# Mutating a minibinder against a DUF402 protein

The target is a DUF402 domain-containing protein from Bacillales, possibly a single domain of it. Structures and binding outcomes here are all computer predictions, with nothing measured.

Target sequence: MKRKFGDRANWRRISRRRFTCRYVESERFTGYITLYTIYNLKEPLWKTYGNHTYRIADKGYSWLQYFPENCHYIVTAMFNERQEIIQWYIDTCKIQGVTDQGVPWFDDLYLDVVVLSNGEVFLLDEDELDDALRRSDITTEDYNLATLTAKHLLHEIDAHQFPYFMMSLEHRKQLFENGEFRRKI

Starting design: MELEMRIVPGAGSLIITTEEERDDDNLIVTARLELRVPRDPSEATLRRALRIAAAYYRYVRRRARRR

The 67-residue binder lays its second strand alongside a target strand. Binder Ile16, Thr18, Glu20 and Arg22 make backbone hydrogen bonds with target Cys21, Phe19, Arg17 and Ser15, respectively. Binder Glu19 forms a salt bridge with target Arg18, as Glu20 does with Arg17. On the binder's helix, Ala55, Tyr56 and Tyr59 rest against target Gln101, and Tyr59 also hydrogen-bonds to target Asp7.

## 1. Variant I15E

With I15E, the modelled interaction gets weaker. Binder Ile15, on the pairing strand, lies against target Arg22 and Asn178. Glutamate forms a salt bridge with that arginine and touches target Phe181, but gives up Asn178. Nearby, binder Glu19 stops packing against target Arg18. The new charge pair apparently does not make up for these shifts.

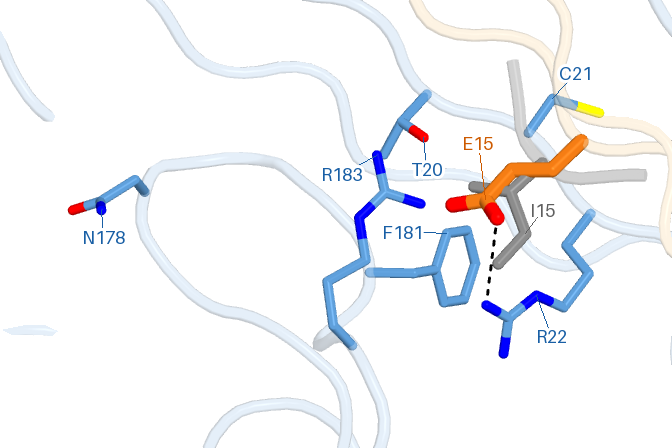
I15E, with the old side chain gray, the new one orange, and target residues including Arg22, Asn178 and Phe181 blue. Only one of the repeated predictions is pictured each time, with dashes for its possible hydrogen bonds; the text counts only contacts that most of the models share.

## 2. Variant E19R

E19R makes the modelled interaction much weaker, and the binder has no reliable placement. Binder Glu19 both leans on target Arg18 and pairs with its charge. Arginine removes that salt bridge and probably meets repulsion from the target's run of Arg16, Arg17 and Arg18.

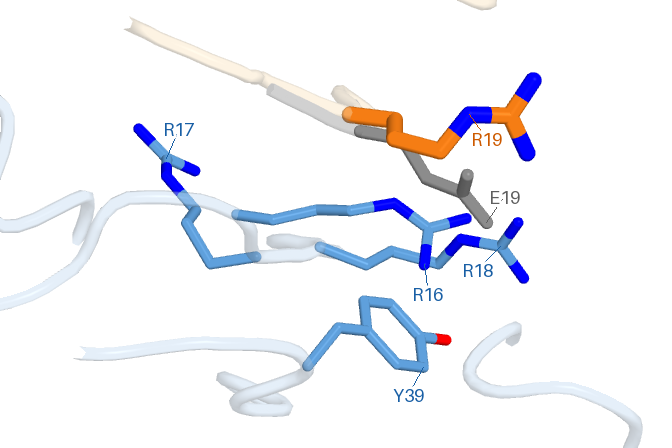
E19R beside target Arg16, Arg17, Arg18 and Tyr39.

## 3. Variant E2Q, I16K

E2Q and I16K together weaken the modelled interaction sharply, leaving the binding mode uncertain. Binder Glu2, on the first strand, has no consistent target contact, whereas Ile16 pairs with target Cys21. Lysine is the likelier cause, since it replaces a hydrophobic, strand-favoring side chain with a charge, but neither mutation is tested alone.

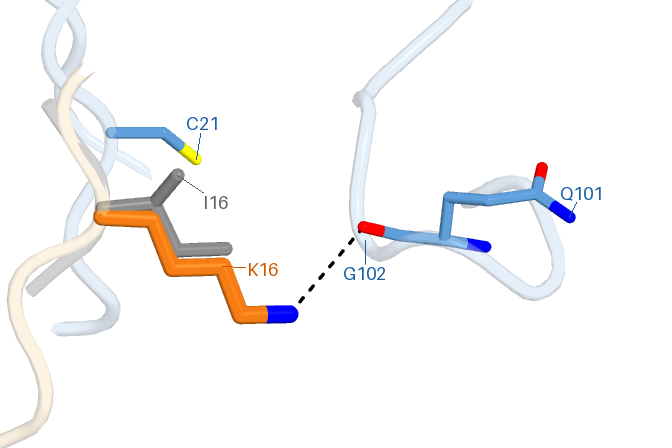
I16K near target Cys21, Gln101 and Gly102.

## 4. Variant E20L

The modelled interaction is weaker with E20L. Leucine keeps the backbone bond and packing that binder Glu20 has with target Arg17, but cannot form the salt bridge. Among other shifts, binder Tyr59 loses its hydrogen bond to target Asp7. The acid seems to contribute something that packing cannot replace.

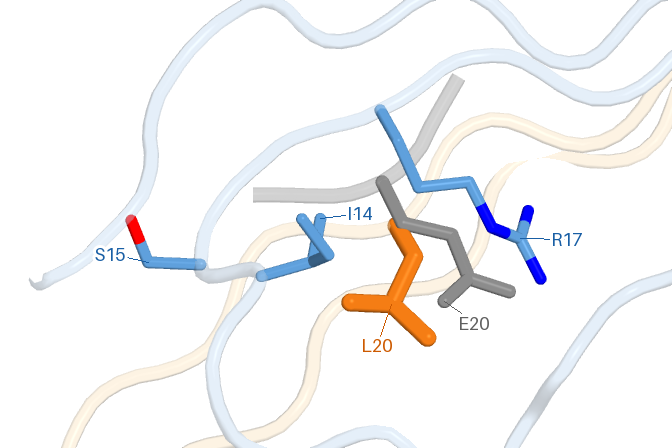
E20L with target Ile14, Ser15 and Arg17.

## 5. Variant R6E, R66L

Combining R6E with R66L gives a weaker modelled interaction. On the binder's first strand, Arg6 only grazes target Arg183, and glutamate only grazes target Arg182. Position 66, in the binder's tail, makes no lasting contact as either residue. The contacts do not explain the decline.

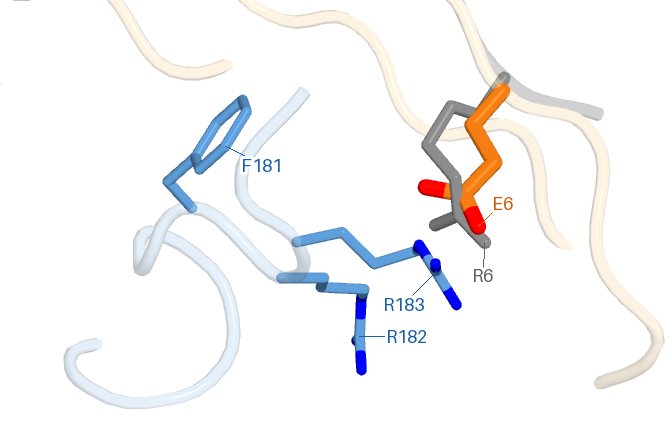
R6E near target Phe181, Arg182 and Arg183.

## 6. Variant E19K, I52M

Under E19K and I52M, the modelled interaction becomes far weaker, with no dependable arrangement of the chains. Binder Ile52, on the helix, only skims the target's loop around Gln101. Lysine at binder position 19 trades the salt bridge with target Arg18 for a like charge. The parallel with E19R points to the lysine, though methionine may contribute.

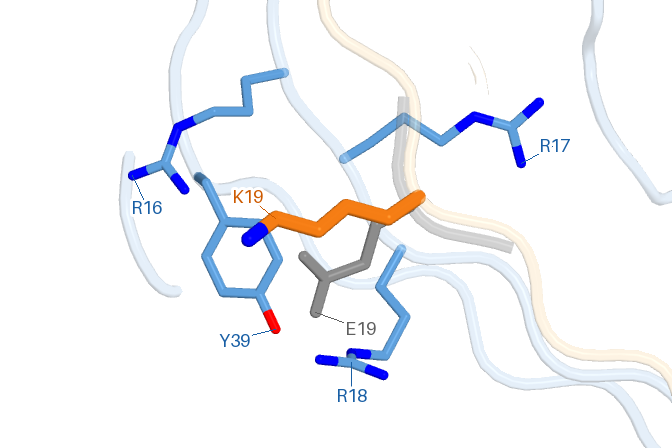
E19K beside target Arg16, Arg17, Arg18 and Tyr39.

## 7. Variant I15Q, T18S

I15Q with T18S makes the modelled interaction stronger. Like the isoleucine before it, binder Gln15 lies against target Arg22. It also contacts target Thr20 and hydrogen-bonds to the backbone of Asn178. Its amide can donate such a bond, which neither isoleucine nor charged glutamate can.

Binder Ser18 keeps threonine's pairing with target Phe19 and adds a hydrogen bond to target Arg17, involving the backbone. The helix gains contacts with target Asp100 and Gln101, while binder Thr17 loses its bond to target Thr20. The credit cannot be divided between the mutations, and both are carried forward.

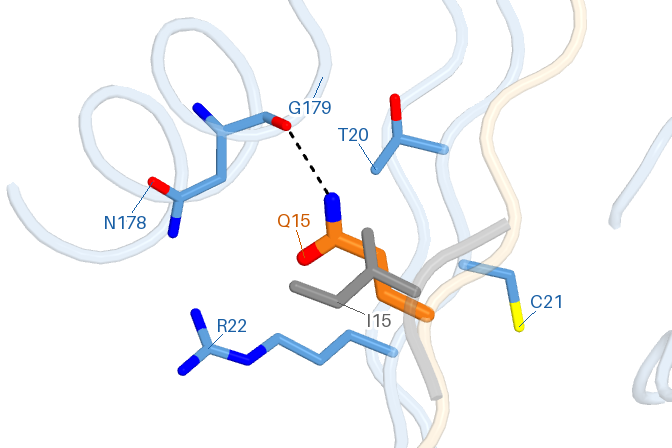
I15Q among target Thr20, Arg22, Asn178 and Gly179.

## 8. Variant S13A

Adding S13A to the best design so far yields a stronger modelled interaction. This binder loop position just brushes target Tyr23 as either serine or alanine. Binder Thr17 regains its hydrogen bond to target Thr20, while binder Thr30 and Arg32 lose contacts with target Phe181 and Glu180. The benefit may be indirect, perhaps through loop shape. Ala13 is kept.

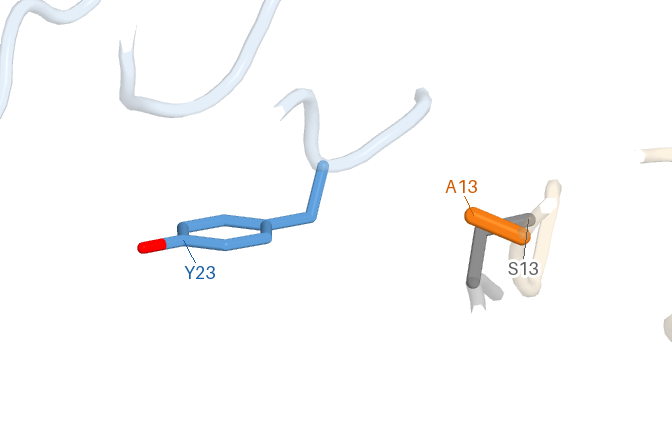
S13A next to target Tyr23.

## 9. Variant L14R

L14R leaves the modelled interaction much weaker. Binder Leu14, in the same loop, lightly touches target Cys21, Arg22 and Tyr23. Arginine reaches elsewhere, bonding to the backbone of target Asp100 and resting on Gly102, while binder Ala55 loses contact with target Gln101. The long, charged side chain may disturb how the helix sits.

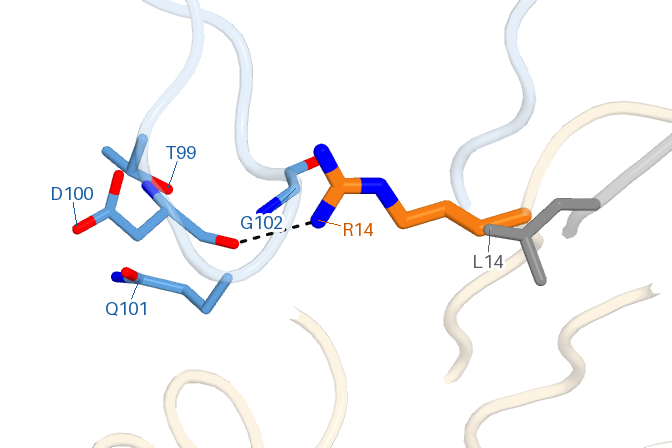
L14R by target Thr99, Asp100, Gln101 and Gly102.

## 10. Variant L14I, E19A

A far weaker modelled interaction follows L14I and E19A, and the binder's position becomes unclear. Binder Leu14 is peripheral, but Glu19 now packs against target Phe181 as well as forming its salt bridge with Arg18. Alanine has neither the reach nor the charge for this. That suggests simply losing the acid is costly, although Ile14 may share the blame.

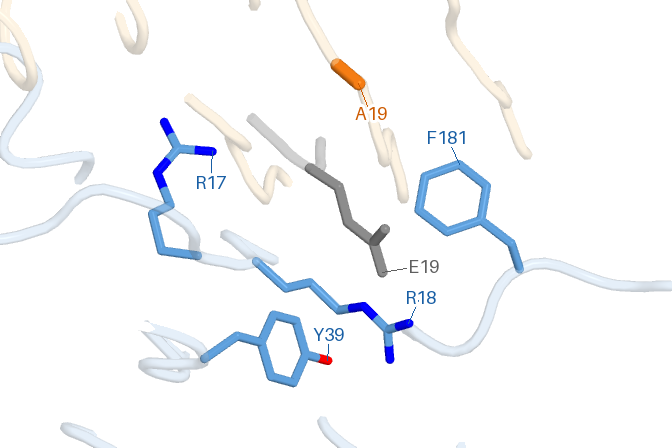
E19A, overlaid on the earlier design's pose, with target Arg17, Arg18, Tyr39 and Phe181.

## 11. Variant Y56M

Y56M alone greatly weakens the modelled interaction, and no trustworthy complex emerges. Binder Tyr56 sets its ring against target Gln101. Flexible methionine may be a poor substitute for that flat surface, or may support the binder's own fold less well.

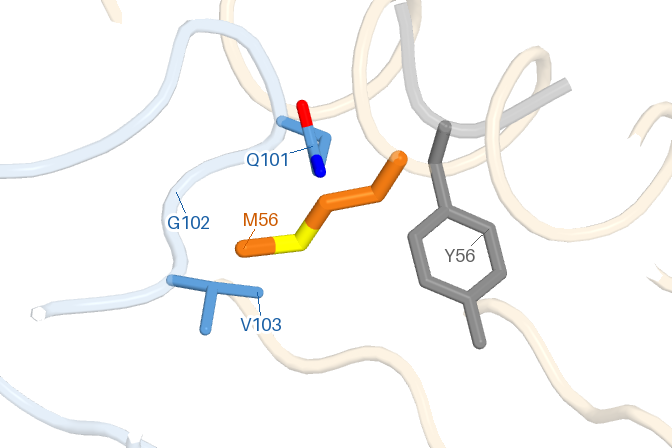
Y56M, superimposed on the earlier design's pose, near target Gln101, Gly102 and Val103.

## 12. Variant R22T, R36W

With R22T and R36W, the modelled interaction is much weaker and the docking is uncertain. Binder Arg22 pairs with target Ser15 but sits near the like charge of target Arg12. Binder Arg36, on the third strand, hydrogen-bonds to the backbone of target Asn178. Threonine removes a charge conflict, while bulky tryptophan probably cannot reproduce that bond, but their effects are not separated.

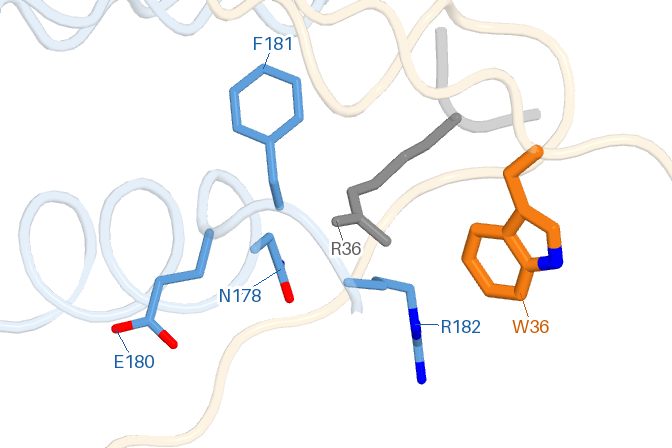
R36W, placed on the earlier design's pose, with target Asn178, Glu180, Phe181 and Arg182.

## 13. Variant S18D, Y59F

The pair S18D and Y59F produces a far weaker modelled interaction, without a well-defined pose. Binder Ser18 bonds to target Arg17 and Phe19. Aspartate might complement the arginine, but it generally suits strands poorly. Phenylalanine lacks the hydroxyl that links binder Tyr59 to target Asp7. Either change could be responsible.

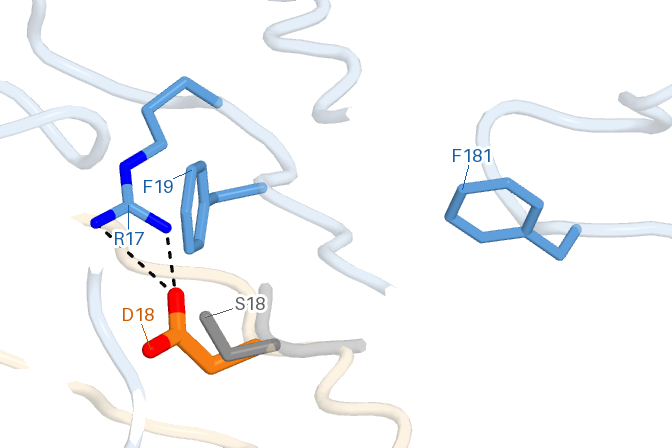
S18D with target Arg17, Phe19 and Phe181.

## 14. Variant R6K, E19Q

R6K plus E19Q weakens the modelled interaction substantially. Binder position 6 loses only a glancing touch with target Arg182. Binder Gln19 hydrogen-bonds to target Arg18, but glutamate's salt bridge and its packing against Arg18 and Phe181 are gone. Binder Thr17 also loses contacts with target Arg18 and Thr20. Glutamine is close to glutamate in size, so the missing charge is the likely cause, though Lys6 cannot be excluded.

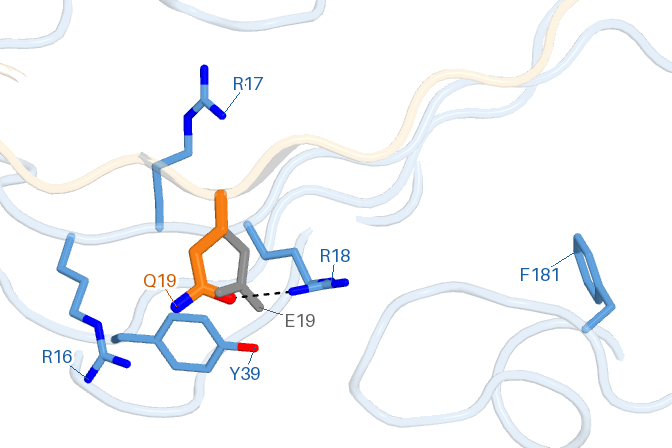
E19Q among target Arg16, Arg17, Arg18, Tyr39 and Phe181.

## 15. Variant R22Q

The modelled interaction gets stronger with R22Q. At the end of the binder's pairing strand, glutamine preserves the backbone bond to target Ser15 and removes the positive charge near target Arg12. Binder Asn26 now rests against that arginine, while binder Tyr56 loses contact with target Gln101. Relief of repulsion plausibly explains the gain, and hints that tryptophan was the problem in variant 12. Gln22 joins the best design so far.

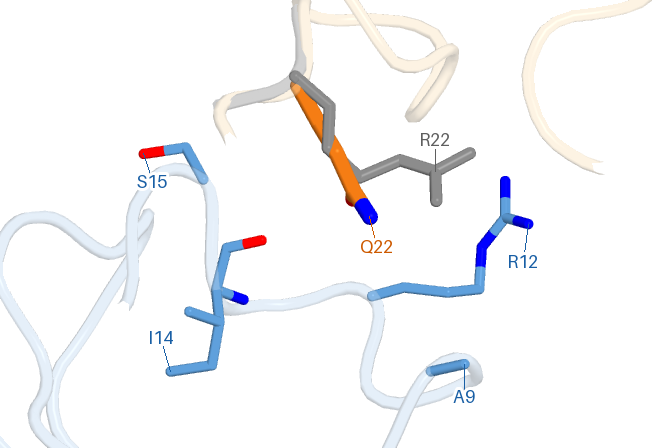
R22Q near target Ala9, Arg12, Ile14 and Ser15.

## 16. Variant L14M

L14M leaves the modelled interaction essentially unchanged. Binder Leu14 skims target Cys21 and Arg22, and methionine likewise skims Arg22 and Tyr23. Binder Arg36 loses a bond to the backbone of target Glu180, at no evident cost. A similar nonpolar side chain seems tolerated here, and Leu14 stays.

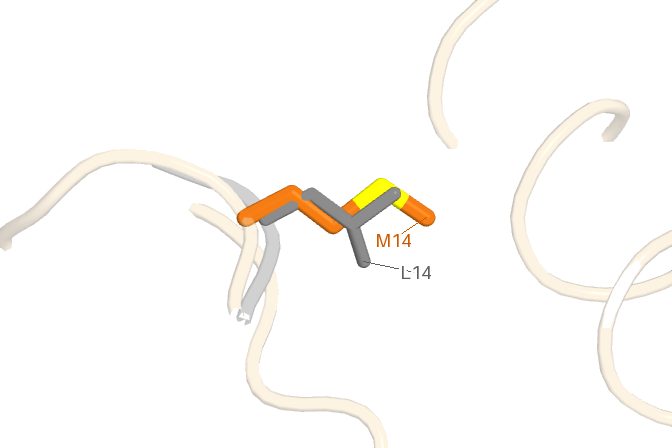
L14M, with no target residue close enough to be drawn.

## The resulting design

The best design overall is variant 15, carrying S13A, I15Q, T18S and R22Q. Its modelled interaction is much stronger than the starting design's, and its interface is predicted with confidence.

Final sequence: MELEMRIVPGAGALQITSEEEQDDDNLIVTARLELRVPRDPSEATLRRALRIAAAYYRYVRRRARRR

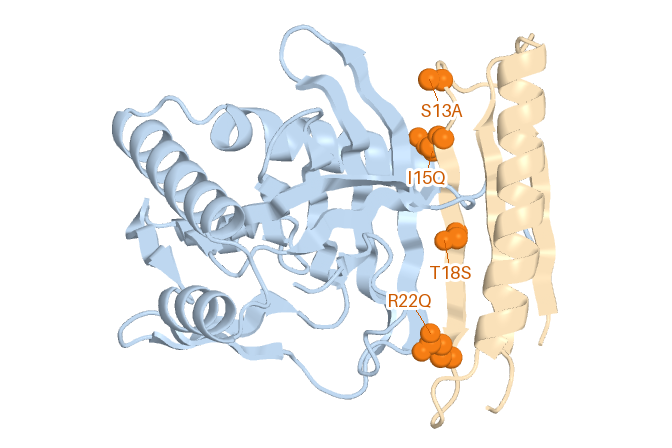
The whole final complex, with the target pale blue, the binder pale orange and side chains that differ from the start as orange spheres.

## What this target wants

The predictions favor a binder strand paired with target Ser15 through Cys21, with acids facing the arginines. Glutamate at binder position 19 is the clearest preference. It ends up forming salt bridges with target Arg16 and Arg18, and every variant replacing it is predicted to bind far more weakly. Binder Glu20 serves target Arg17, and neutral Gln22 is preferred to arginine near target Arg12.

On the binder, Gln15, bonded to the target's Asn178 backbone, and Ser18 are favored as a pair. The predictions also favor Ala13, leucine or methionine at 14, and tyrosine over methionine at 56. Ile16, Arg36 and Tyr59 seem worth keeping, though they are only changed alongside other residues.

The changes to avoid are positive charge at binder positions 14, 19, 22 and probably 16, and loss of either acid at 19 or 20. A new salt bridge or hydrogen bond does not ensure stronger predicted binding, as I15E and L14R show.